Swapping residues on a nanobody against a Bacteriovorax stolpii phosphatase

The target is a protein tyrosine phosphatase from Bacteriovorax stolpii (the sequence may be one domain of it).

Target: MKKVLFVCLGNICRSPAAEGAMVHLIKQKGLEAGFLIDSAGTSGFHEGDDPDHRMIAQAKLRNILLPSKSRPLLKSDFEKFDLIVCMDKSNFSNAKRIAEDEKHAAKLRMMTDYFQNEDLKKRFHEIPDPYYGSKKDFDLVLDLVLDACEGLLKKIHE

Starting nanobody, numbered straight through: QVQLVESGGGSVQPGGSLRLSCVVSGYTFKLLAMGWFRQVPGKGLEWVSGILVEEDPTYYADSVKGRFTISQDNAKNTVYLQMNSLKPEDTAMYYCAAILYDRDKGYAYLYWGKGTQVTVSS

Co-folded model of the target and the binder:
């Protein structure tokens, strides 16, 4: 079983979208029994909240469910999960501060490292934060995380 | 430059109380949230509590719910953490944190203070 945790700042936009996208992809391929997928935030400022309603709305148009509740990234997550995938460089840096040692820090990854689409690799070095954006920014996040989840699954699936 | 200045730390016996404060200054970005993390020596940073500046909802780690109360004074850009019923496991360096929006980059950033020590022992 492979255990993957997606991380952004508040765990209401980008990391719930990545979690939902990964679960959706795994289900389409009939691989549910092989994976545990979750998400968390580098902060707890939204703990207990549903994903942002705008992210939920855009994900629903693609038949992707975002059932998660926001929670902070914990030290114990570095023991539980095999990979901890961060949406931007700030998320990565802050997750590294929560990690206790090099063994934990070695589990950290950047979401953008998993892009399959060559144009996305060139244009995006972080998954942008859509919170202060429009409908197009939320839709963009879904495009990016779907492409990256394809690459991630390819890399971690036997 | 952004500055977060904590105060109110100290030593107290189990069952006692302390009140931490943090003043956020020097920003030209929008202040979105303020809160606290803590770190026990030799361990990683742990989320404690937070408050959203404009809407005033509060958030707490399970380990402190019912014992700690976060509040703010928006006129002074100050966050407070009232810590009651303190336990030895609450001993840590407490760091103020703030989320500031950088309009030029289009991202929010998490900033940290230098910390204030809280020690709970007999």
């Amino acid at each position: 079983m492979k255990k993957v945790l997606f991380v952004c700042l508040g765990n209401i936009c980008r990391s719930p979208a990545a979690e939902g996208a990964m679960v959706h992809l795994i289900k389409q391929k009939g691989l549910e029994a092989g994976f545990l997928i979750d998400s968390a935030g580098t902060s707890g400022f939204h703990e207990g909240d549903d994903p942002d309603h705008r992210m939920i709305a855009q994900a629903k148009l693609r038949n992707i469910l975002l059932p998660s509740k926001s929670r902070p990234l914990l030290k114990s997550d570095f023991e539980k999960f095999d990979l901890i995938v961060c949406m931007d460089k700030s998320n990565f840096s802050n997750a590294k501060r929560i990690a206790e040692d090099e063994k934990h820090a070695a589990k950290l990854r950047m979401m953008t490292d998993y892009f399959q689409n060559e144009d996305l690799k060139k244009r995006f070095h972080e998954i942008p934060d859509p919170y202060y954006g429009s409908k197009k920014d939320f839709d963009l996040v879904l495009d990016l995380v779907l492409d990256a989840c394809e690459g991630l699954l390819k890399k971690i699936h036997e | 430059q952004v500055q977060l200045v904590e105060s109110g730390g100290g030593s107290v016996q189990p069952g006692g109380s302390l009140r931490l404060s943090c003043v956020v200054s020097g920003y030209t970005f929008k202040l979105l949230a303020m809160g606290w993390f803590r770190q026990v020596p030799g361990k990683g940073l742990e989320w404690v509590s937070g408050i959203l500046v404009e809407e005033d909802p509060t958030y707490y780690a399970d380990s402190v719910k019912g014992r700690f109360t976060i509040s703010q004074d928006n006129a002074k850009n100050t966050v407070y953490l009232q810590m009651n019923s303190l336990k030895p496991e609450d001993t840590a360096m407490y760091y103020c944190a703030a989320i500031l929006y950088d309009r030029d980059k289009g991202y929010a950033y998490l900033y940290w203070g230098k910390g204030t020590q809280v020690t709970v022992s007999s």

Every structure and every binding result below came out of a computer; nothing here was measured at the bench.

1. The first design made four swaps: P to R at position 57 in CDR2, and I to M at 99, G to M at 106 and Y to Q at 107, all in CDR3. P57 had no steady contact with the target. I99 sat against the target's L9 and F45, G106 only grazed D129, and Y107 hydrogen-bonded to E126 and leaned on P128. Computed for the four swaps together: tighter binding to the target, so all four carried forward. R57 now formed a salt bridge with D49, M99 kept the L9 and F45 contacts, M106 brushed D129 and Y132, and Q107 traded its old partners for a hydrogen bond to D88. A positive charge meeting an acid probably helped, but nothing here separates the four.

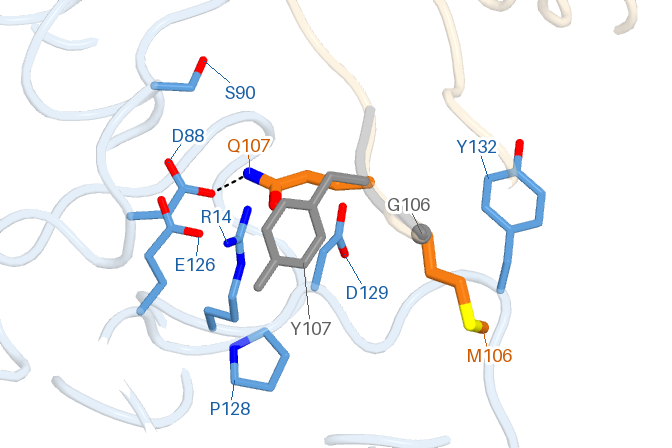
Close-up of Y to Q at 107 and G to M at 106, with the old side chains gray, the new ones orange and the target's residues, including D88, E126, P128 and D129, blue. Throughout, dashed lines are the polar contacts of just the one model drawn; the text counts only contacts that most of the models share.

2. The next design changed one residue, Q to G at position 107. In the working design, Q107 hydrogen-bonded to the target's D88. Affinity annotation (Q to G at 107): a steep predicted decline from the working design, which stayed as it was. G107 held no steady contact, the modelled placement of the nanobody shifted, and W47 in the framework lost its contact with S43. Glycine has no side chain to offer D88, which is the likely root of the loss.

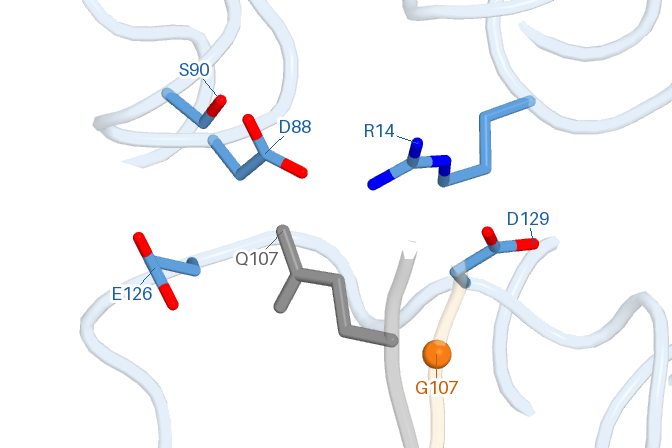
Close-up of Q to G at 107, with R14, D88, S90, E126 and D129 of the target.

3. This design paired G to L at position 35 in CDR1 with L to V at 110 in CDR3. G35 only brushed the target's F45, while L110 sat against L9 and F45. With both swaps introduced, the predicted affinity of the binder for the target fell sharply, and neither was kept. L35 did gain a real contact with F45, and Y101 and M106 picked up hydrogen bonds to D129, but V110 was left grazing L9, S90 and N94. Valine is shorter than leucine, so a poorer fit at 110 may be part of it, though the swap at 35 could be to blame as well.

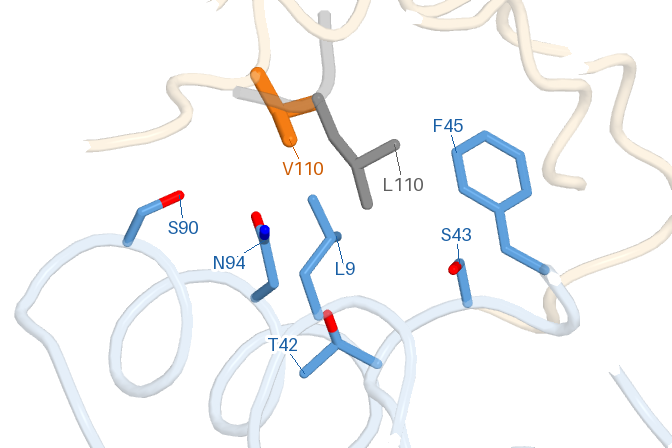
Close-up of L to V at 110, with L9, T42, S43, F45, S90 and N94 of the target.

4. A single CDR3 swap came next, A to G at position 108. A108 touched the target's L9 and D129 only lightly. For the binder carrying G108, the association with the target was predicted to be favored over the working design, so G108 was carried forward. Its own contacts stayed light, now reaching D88 and S90 too. The visible gains were elsewhere: K30 settled against Y132, F37 against S43, and Y101 hydrogen-bonded to the backbone of D129. Perhaps the smaller residue gave its neighbors more freedom, but that is an inference.

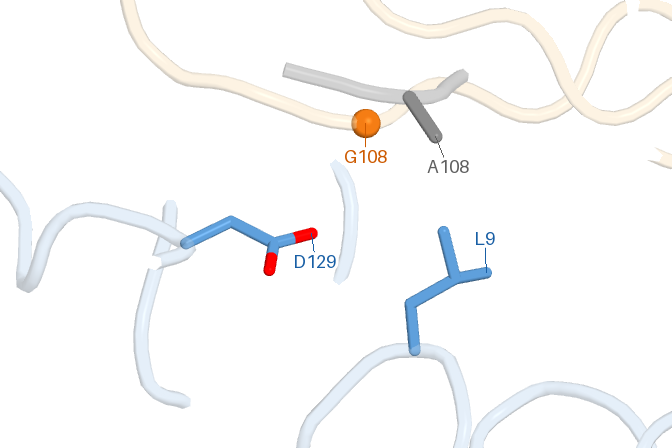
Close-up of A to G at 108, with L9 and D129 of the target.

5. Four swaps arrived together: A to I at position 33 in CDR1, and Y to K at 101, Q to N at 107 and Y to N at 109 in CDR3. A33 lay against the target's F45. Y101 hydrogen-bonded to the backbone of D129 and packed against D129 and Y132, Q107 touched D88, and Y109 grazed L9 and S90. The short version for this foursome: likely much worse binding, by prediction, and the working design stood. I33 still met F45, and N107 actually gained hydrogen bonds to D88 and to the backbone of I127 and D129. K101 and N109, however, held nothing steadily, and contacts made by K30, W47 and Y59 disappeared. Losing the aromatic ring at 101 is a plausible cause, but the bundle can't prove it.

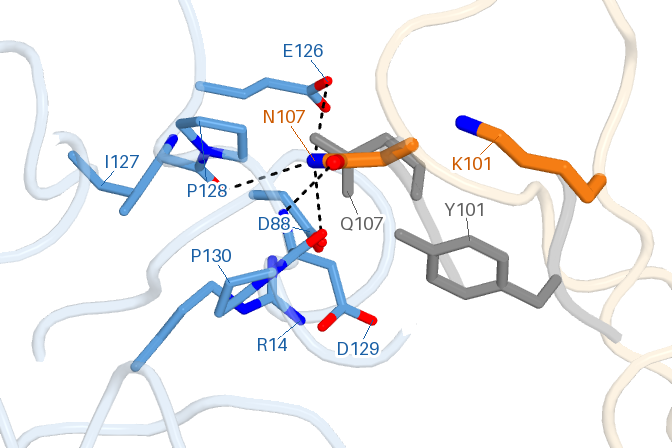
Close-up of Q to N at 107 and Y to K at 101, with R14, D88, E126, I127, P128, D129 and P130 of the target.

6. Here the swap was G to R at position 50 in CDR2, where G50 just brushed the target's F45. Computed for G to R at 50: far weaker binding to the target, so G50 remained. That's instructive, because R50 looked busy: it hydrogen-bonded to the backbone of G44 and F45 and packed against G44, F45 and E47. Meanwhile W47 lost S43, and Y59 lost its packing on F45 and H46. The likely reading is that a bulky side chain displaced better contacts than it made.

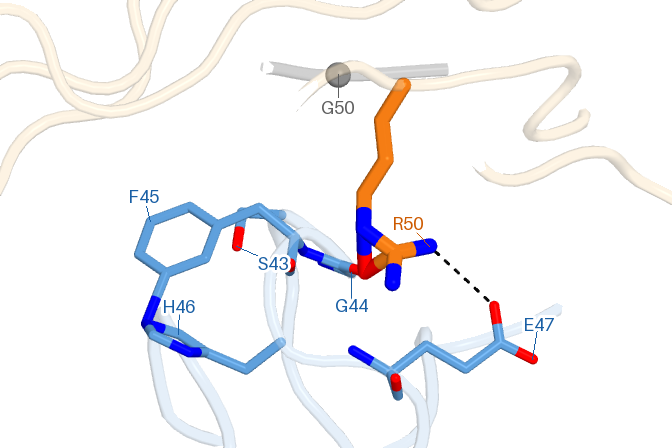
Close-up of G to R at 50, with S43, G44, F45, H46 and E47 of the target.

7. This design combined L to T at position 32 in CDR1 with L to S at 110 in CDR3. L32 lay against the target's Y131 and Y132, and L110 against L9. Affinity annotation (L to T at 32, L to S at 110): a large predicted decline from the working design, which was left alone. The model couldn't settle on a reliable placement for this variant, so there are no new contacts to interpret. Both swaps put a small polar side chain where a greasy one had been, which probably weakened the packing, but their shares can't be separated.

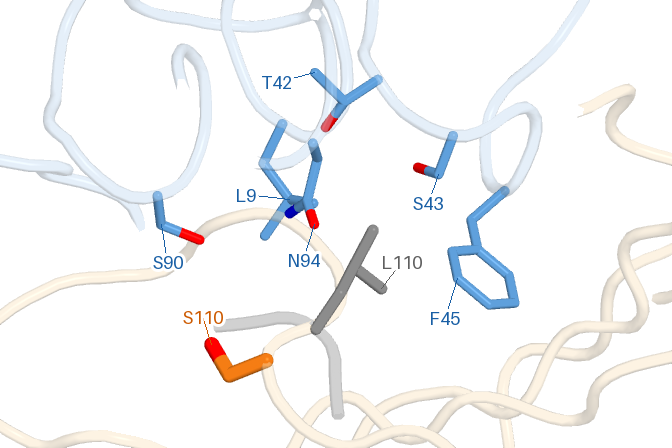
Close-up of L to S at 110, laid onto the earlier design's placement, with L9, T42, S43, F45, S90 and N94 of the target.

8. Next was R to P at position 103 in CDR3, where R103 rested against the target's Y132. With P103 introduced, the predicted affinity of the binder for the target fell, and R103 stayed. P103 reached nothing steadily. The framework suffered too, with F37 losing S43 and W47 losing both S43 and F45. Proline is short and rigid, so it likely couldn't replace the long arginine or leave the loop's shape undisturbed.

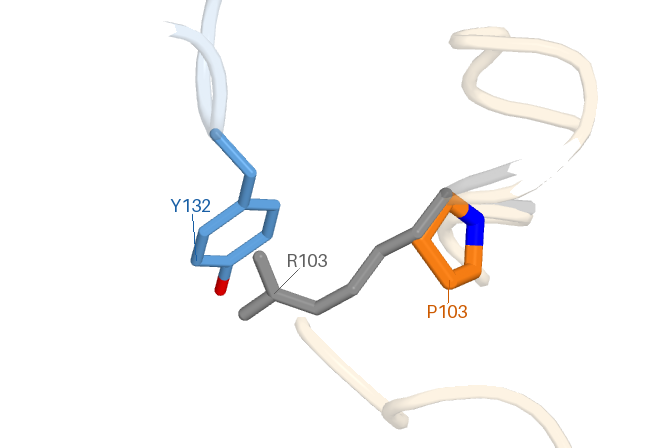
Close-up of R to P at 103, with Y132 of the target.

9. Position 101 came up again, this time alone: Y to R. Y101 was hydrogen-bonding to the backbone of the target's D129 and packing against D129 and Y132. For the binder carrying R101, the association with the target was predicted to be strongly disfavored relative to the working design, so Y101 was retained. R101 still lay on Y132 but lost both contacts with D129, while K30 and L32 came off Y132 and F37 off S43. A positive charge near an acid sounds attractive, yet it apparently didn't make up for the lost tyrosine.

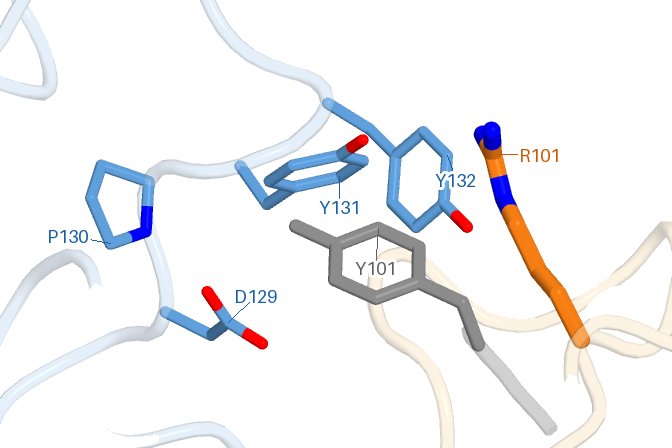
Close-up of Y to R at 101, with D129, P130, Y131 and Y132 of the target.

10. Four more swaps: E to Q at position 55 and Y to E at 59 in CDR2, plus G to K at 108 and L to F at 110 in CDR3. E55 and G108 made only light contacts, and L110 sat on the target's L9. Y59 was far busier, with hydrogen bonds to D49 and the backbone of F45 and packing on F45, H46 and E47. The short version for this set: likely far worse binding, as predicted, and none of it was adopted. K108 gained a salt bridge with D129 and F110 packed against L9 and F45, but E59 kept only F45 and placed its negative charge near E47. That repulsion, plus the lost hydrogen bonds, is the likeliest problem, though the other swaps remain suspects.

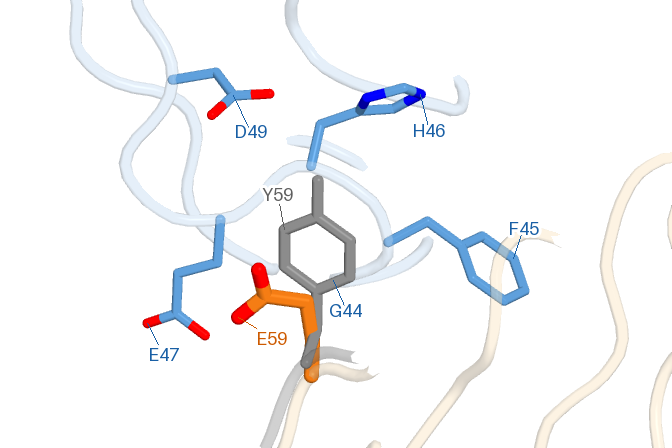
Close-up of Y to E at 59, with G44, F45, H46, E47 and D49 of the target.

11. This design held K to I at position 30 in CDR1, R to K at 57 in CDR2, and R to I at 103 and M to G at 106 in CDR3. K30 and R103 both lay against the target's Y132, R57 held its salt bridge with D49, and M106 shared a backbone-to-backbone hydrogen bond with D129 while packing on D137. Computed for the four together: weaker binding to the target, so the working design continued unchanged. I30 and I103 still met Y132, K57 kept the salt bridge, and G106 kept the backbone bond. Gone were the D137 contact and Q107's packing on D88. The missing methionine side chain may matter, but the cause isn't isolated.

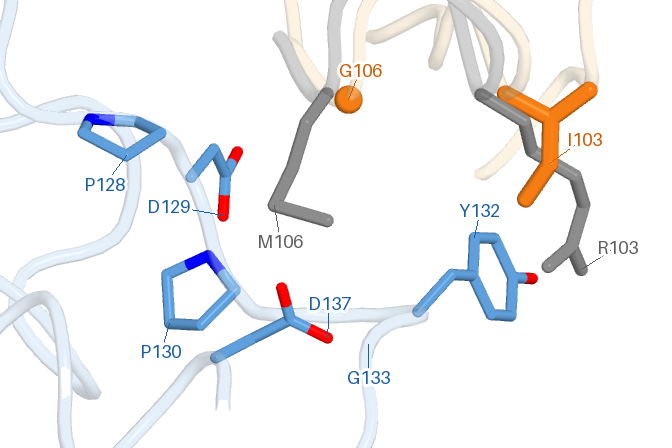
Close-up of M to G at 106 and R to I at 103, with P128, D129, P130, Y132, G133 and D137 of the target.

12. Two neighbors in CDR1 changed: A to G at position 33 and M to K at 34. A33 packed on the target's F45, and M34 only skimmed it. Affinity annotation (A to G at 33, M to K at 34): a predicted improvement over the working design, so both were carried forward. Oddly, G33 and K34 each did no more than skim F45. The contacts don't explain the gain.

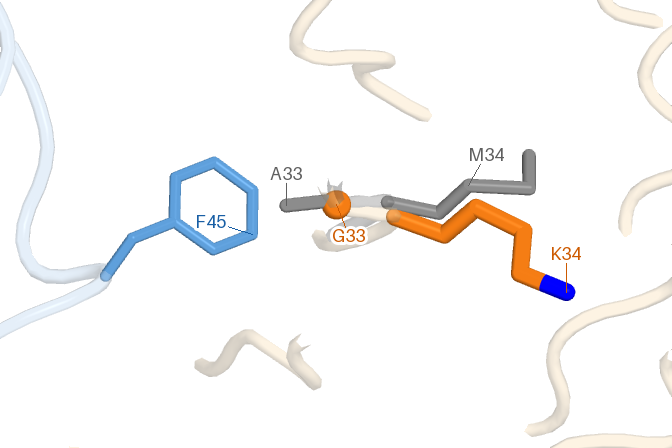
Close-up of A to G at 33 and M to K at 34, with F45 of the target.

13. Position 101 was tested once more, with Y to G. Y101 still had its hydrogen bond to the D129 backbone and its packing on D129 and Y132. With G101 introduced, the predicted affinity of the binder for the target dropped a long way, and Y101 stayed. No trustworthy placement emerged, so new contacts can't be read. Removing the whole aromatic side chain is the probable reason.

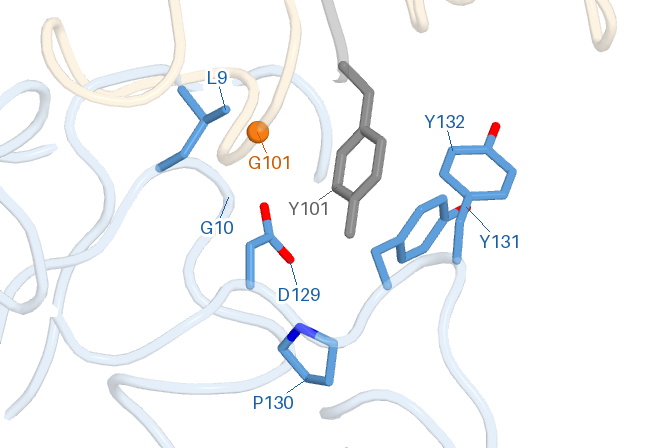
Close-up of Y to G at 101, laid onto the earlier design's placement, with L9, G10, D129, P130, Y131 and Y132 of the target.

14. E to Q at position 55 in CDR2 now stood alone. E55 merely grazed the target's Y131. For the binder carrying Q55, the association with the target was predicted to be on par with the working design, and E55 was kept. Q55 grazed Y131 just the same. L32 also reached Y131, and the backbone of K43 hydrogen-bonded to E100, without a visible payoff. A side chain with so little contact probably has little to lose.

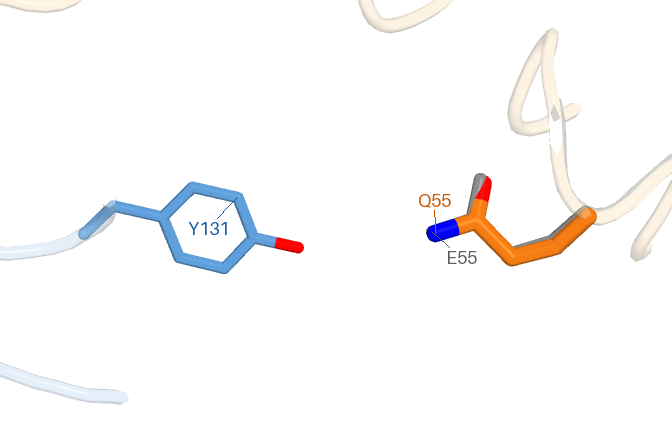
Close-up of E to Q at 55, with Y131 of the target.

15. This design joined R to K at position 57 in CDR2 with M to D at 99 in CDR3. R57 was in its salt bridge with D49, and M99 lay against L9 and F45. The short version for this pair: likely worse binding, by prediction, and the working design was not altered. K57 kept the salt bridge and D99 still touched L9 and F45, while L110 lost N94. Putting a charge against greasy neighbors is the likelier fault, though the pair leaves K57 under some suspicion.

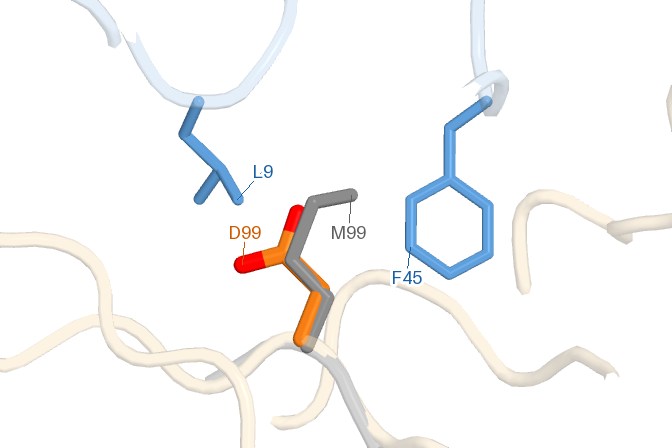
Close-up of M to D at 99, with L9 and F45 of the target.

The overall best is therefore the design from paragraph 12, carrying R57, M99, M106, Q107, G108, G33 and K34, and it is predicted to bind far better than the start.

Final nanobody: QVQLVESGGGSVQPGGSLRLSCVVSGYTFKLLGKGWFRQVPGKGLEWVSGILVEEDRTYYADSVKGRFTISQDNAKNTVYLQMNSLKPEDTAMYYCAAMLYDRDKMQGYLYWGKGTQVTVSS

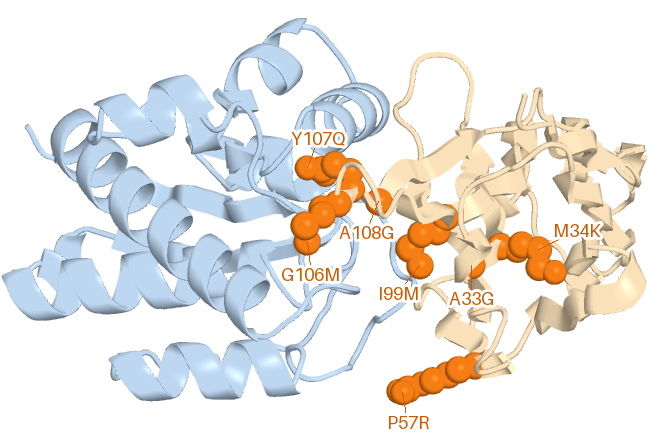
The whole final complex, with the target pale blue, the binder pale orange, and the side chains that differ from the start shown as orange spheres.

So what does this target want from a binder? The predictions make the clearest case for tyrosine at 101, facing D129 and Y132: arginine and glycine each failed there alone, and lysine failed in a bundle. At 107 they favor a polar side chain long enough to work near D88. Glycine failed alone, and asparagine came only in a losing bundle. Keep arginine at 103 over proline, and keep 50 and 108 as glycine, since bulk at 50 hurt even while adding contacts.

Other lessons are softer because edits came together. Leucine at 110 looks worth keeping, as valine, serine and phenylalanine all appeared in losing sets. A greasy residue at 99 seems to suit L9 and F45, and tyrosine at 59 seems to suit the F45 to D49 stretch, where extra negative charge near E47 is best avoided. A positive charge at 57 pairs with D49; arginine is the safer choice, though lysine was never tried alone. Position 55 looks tolerant. Above all, don't judge a swap by its new contacts alone: check what its neighbors lost.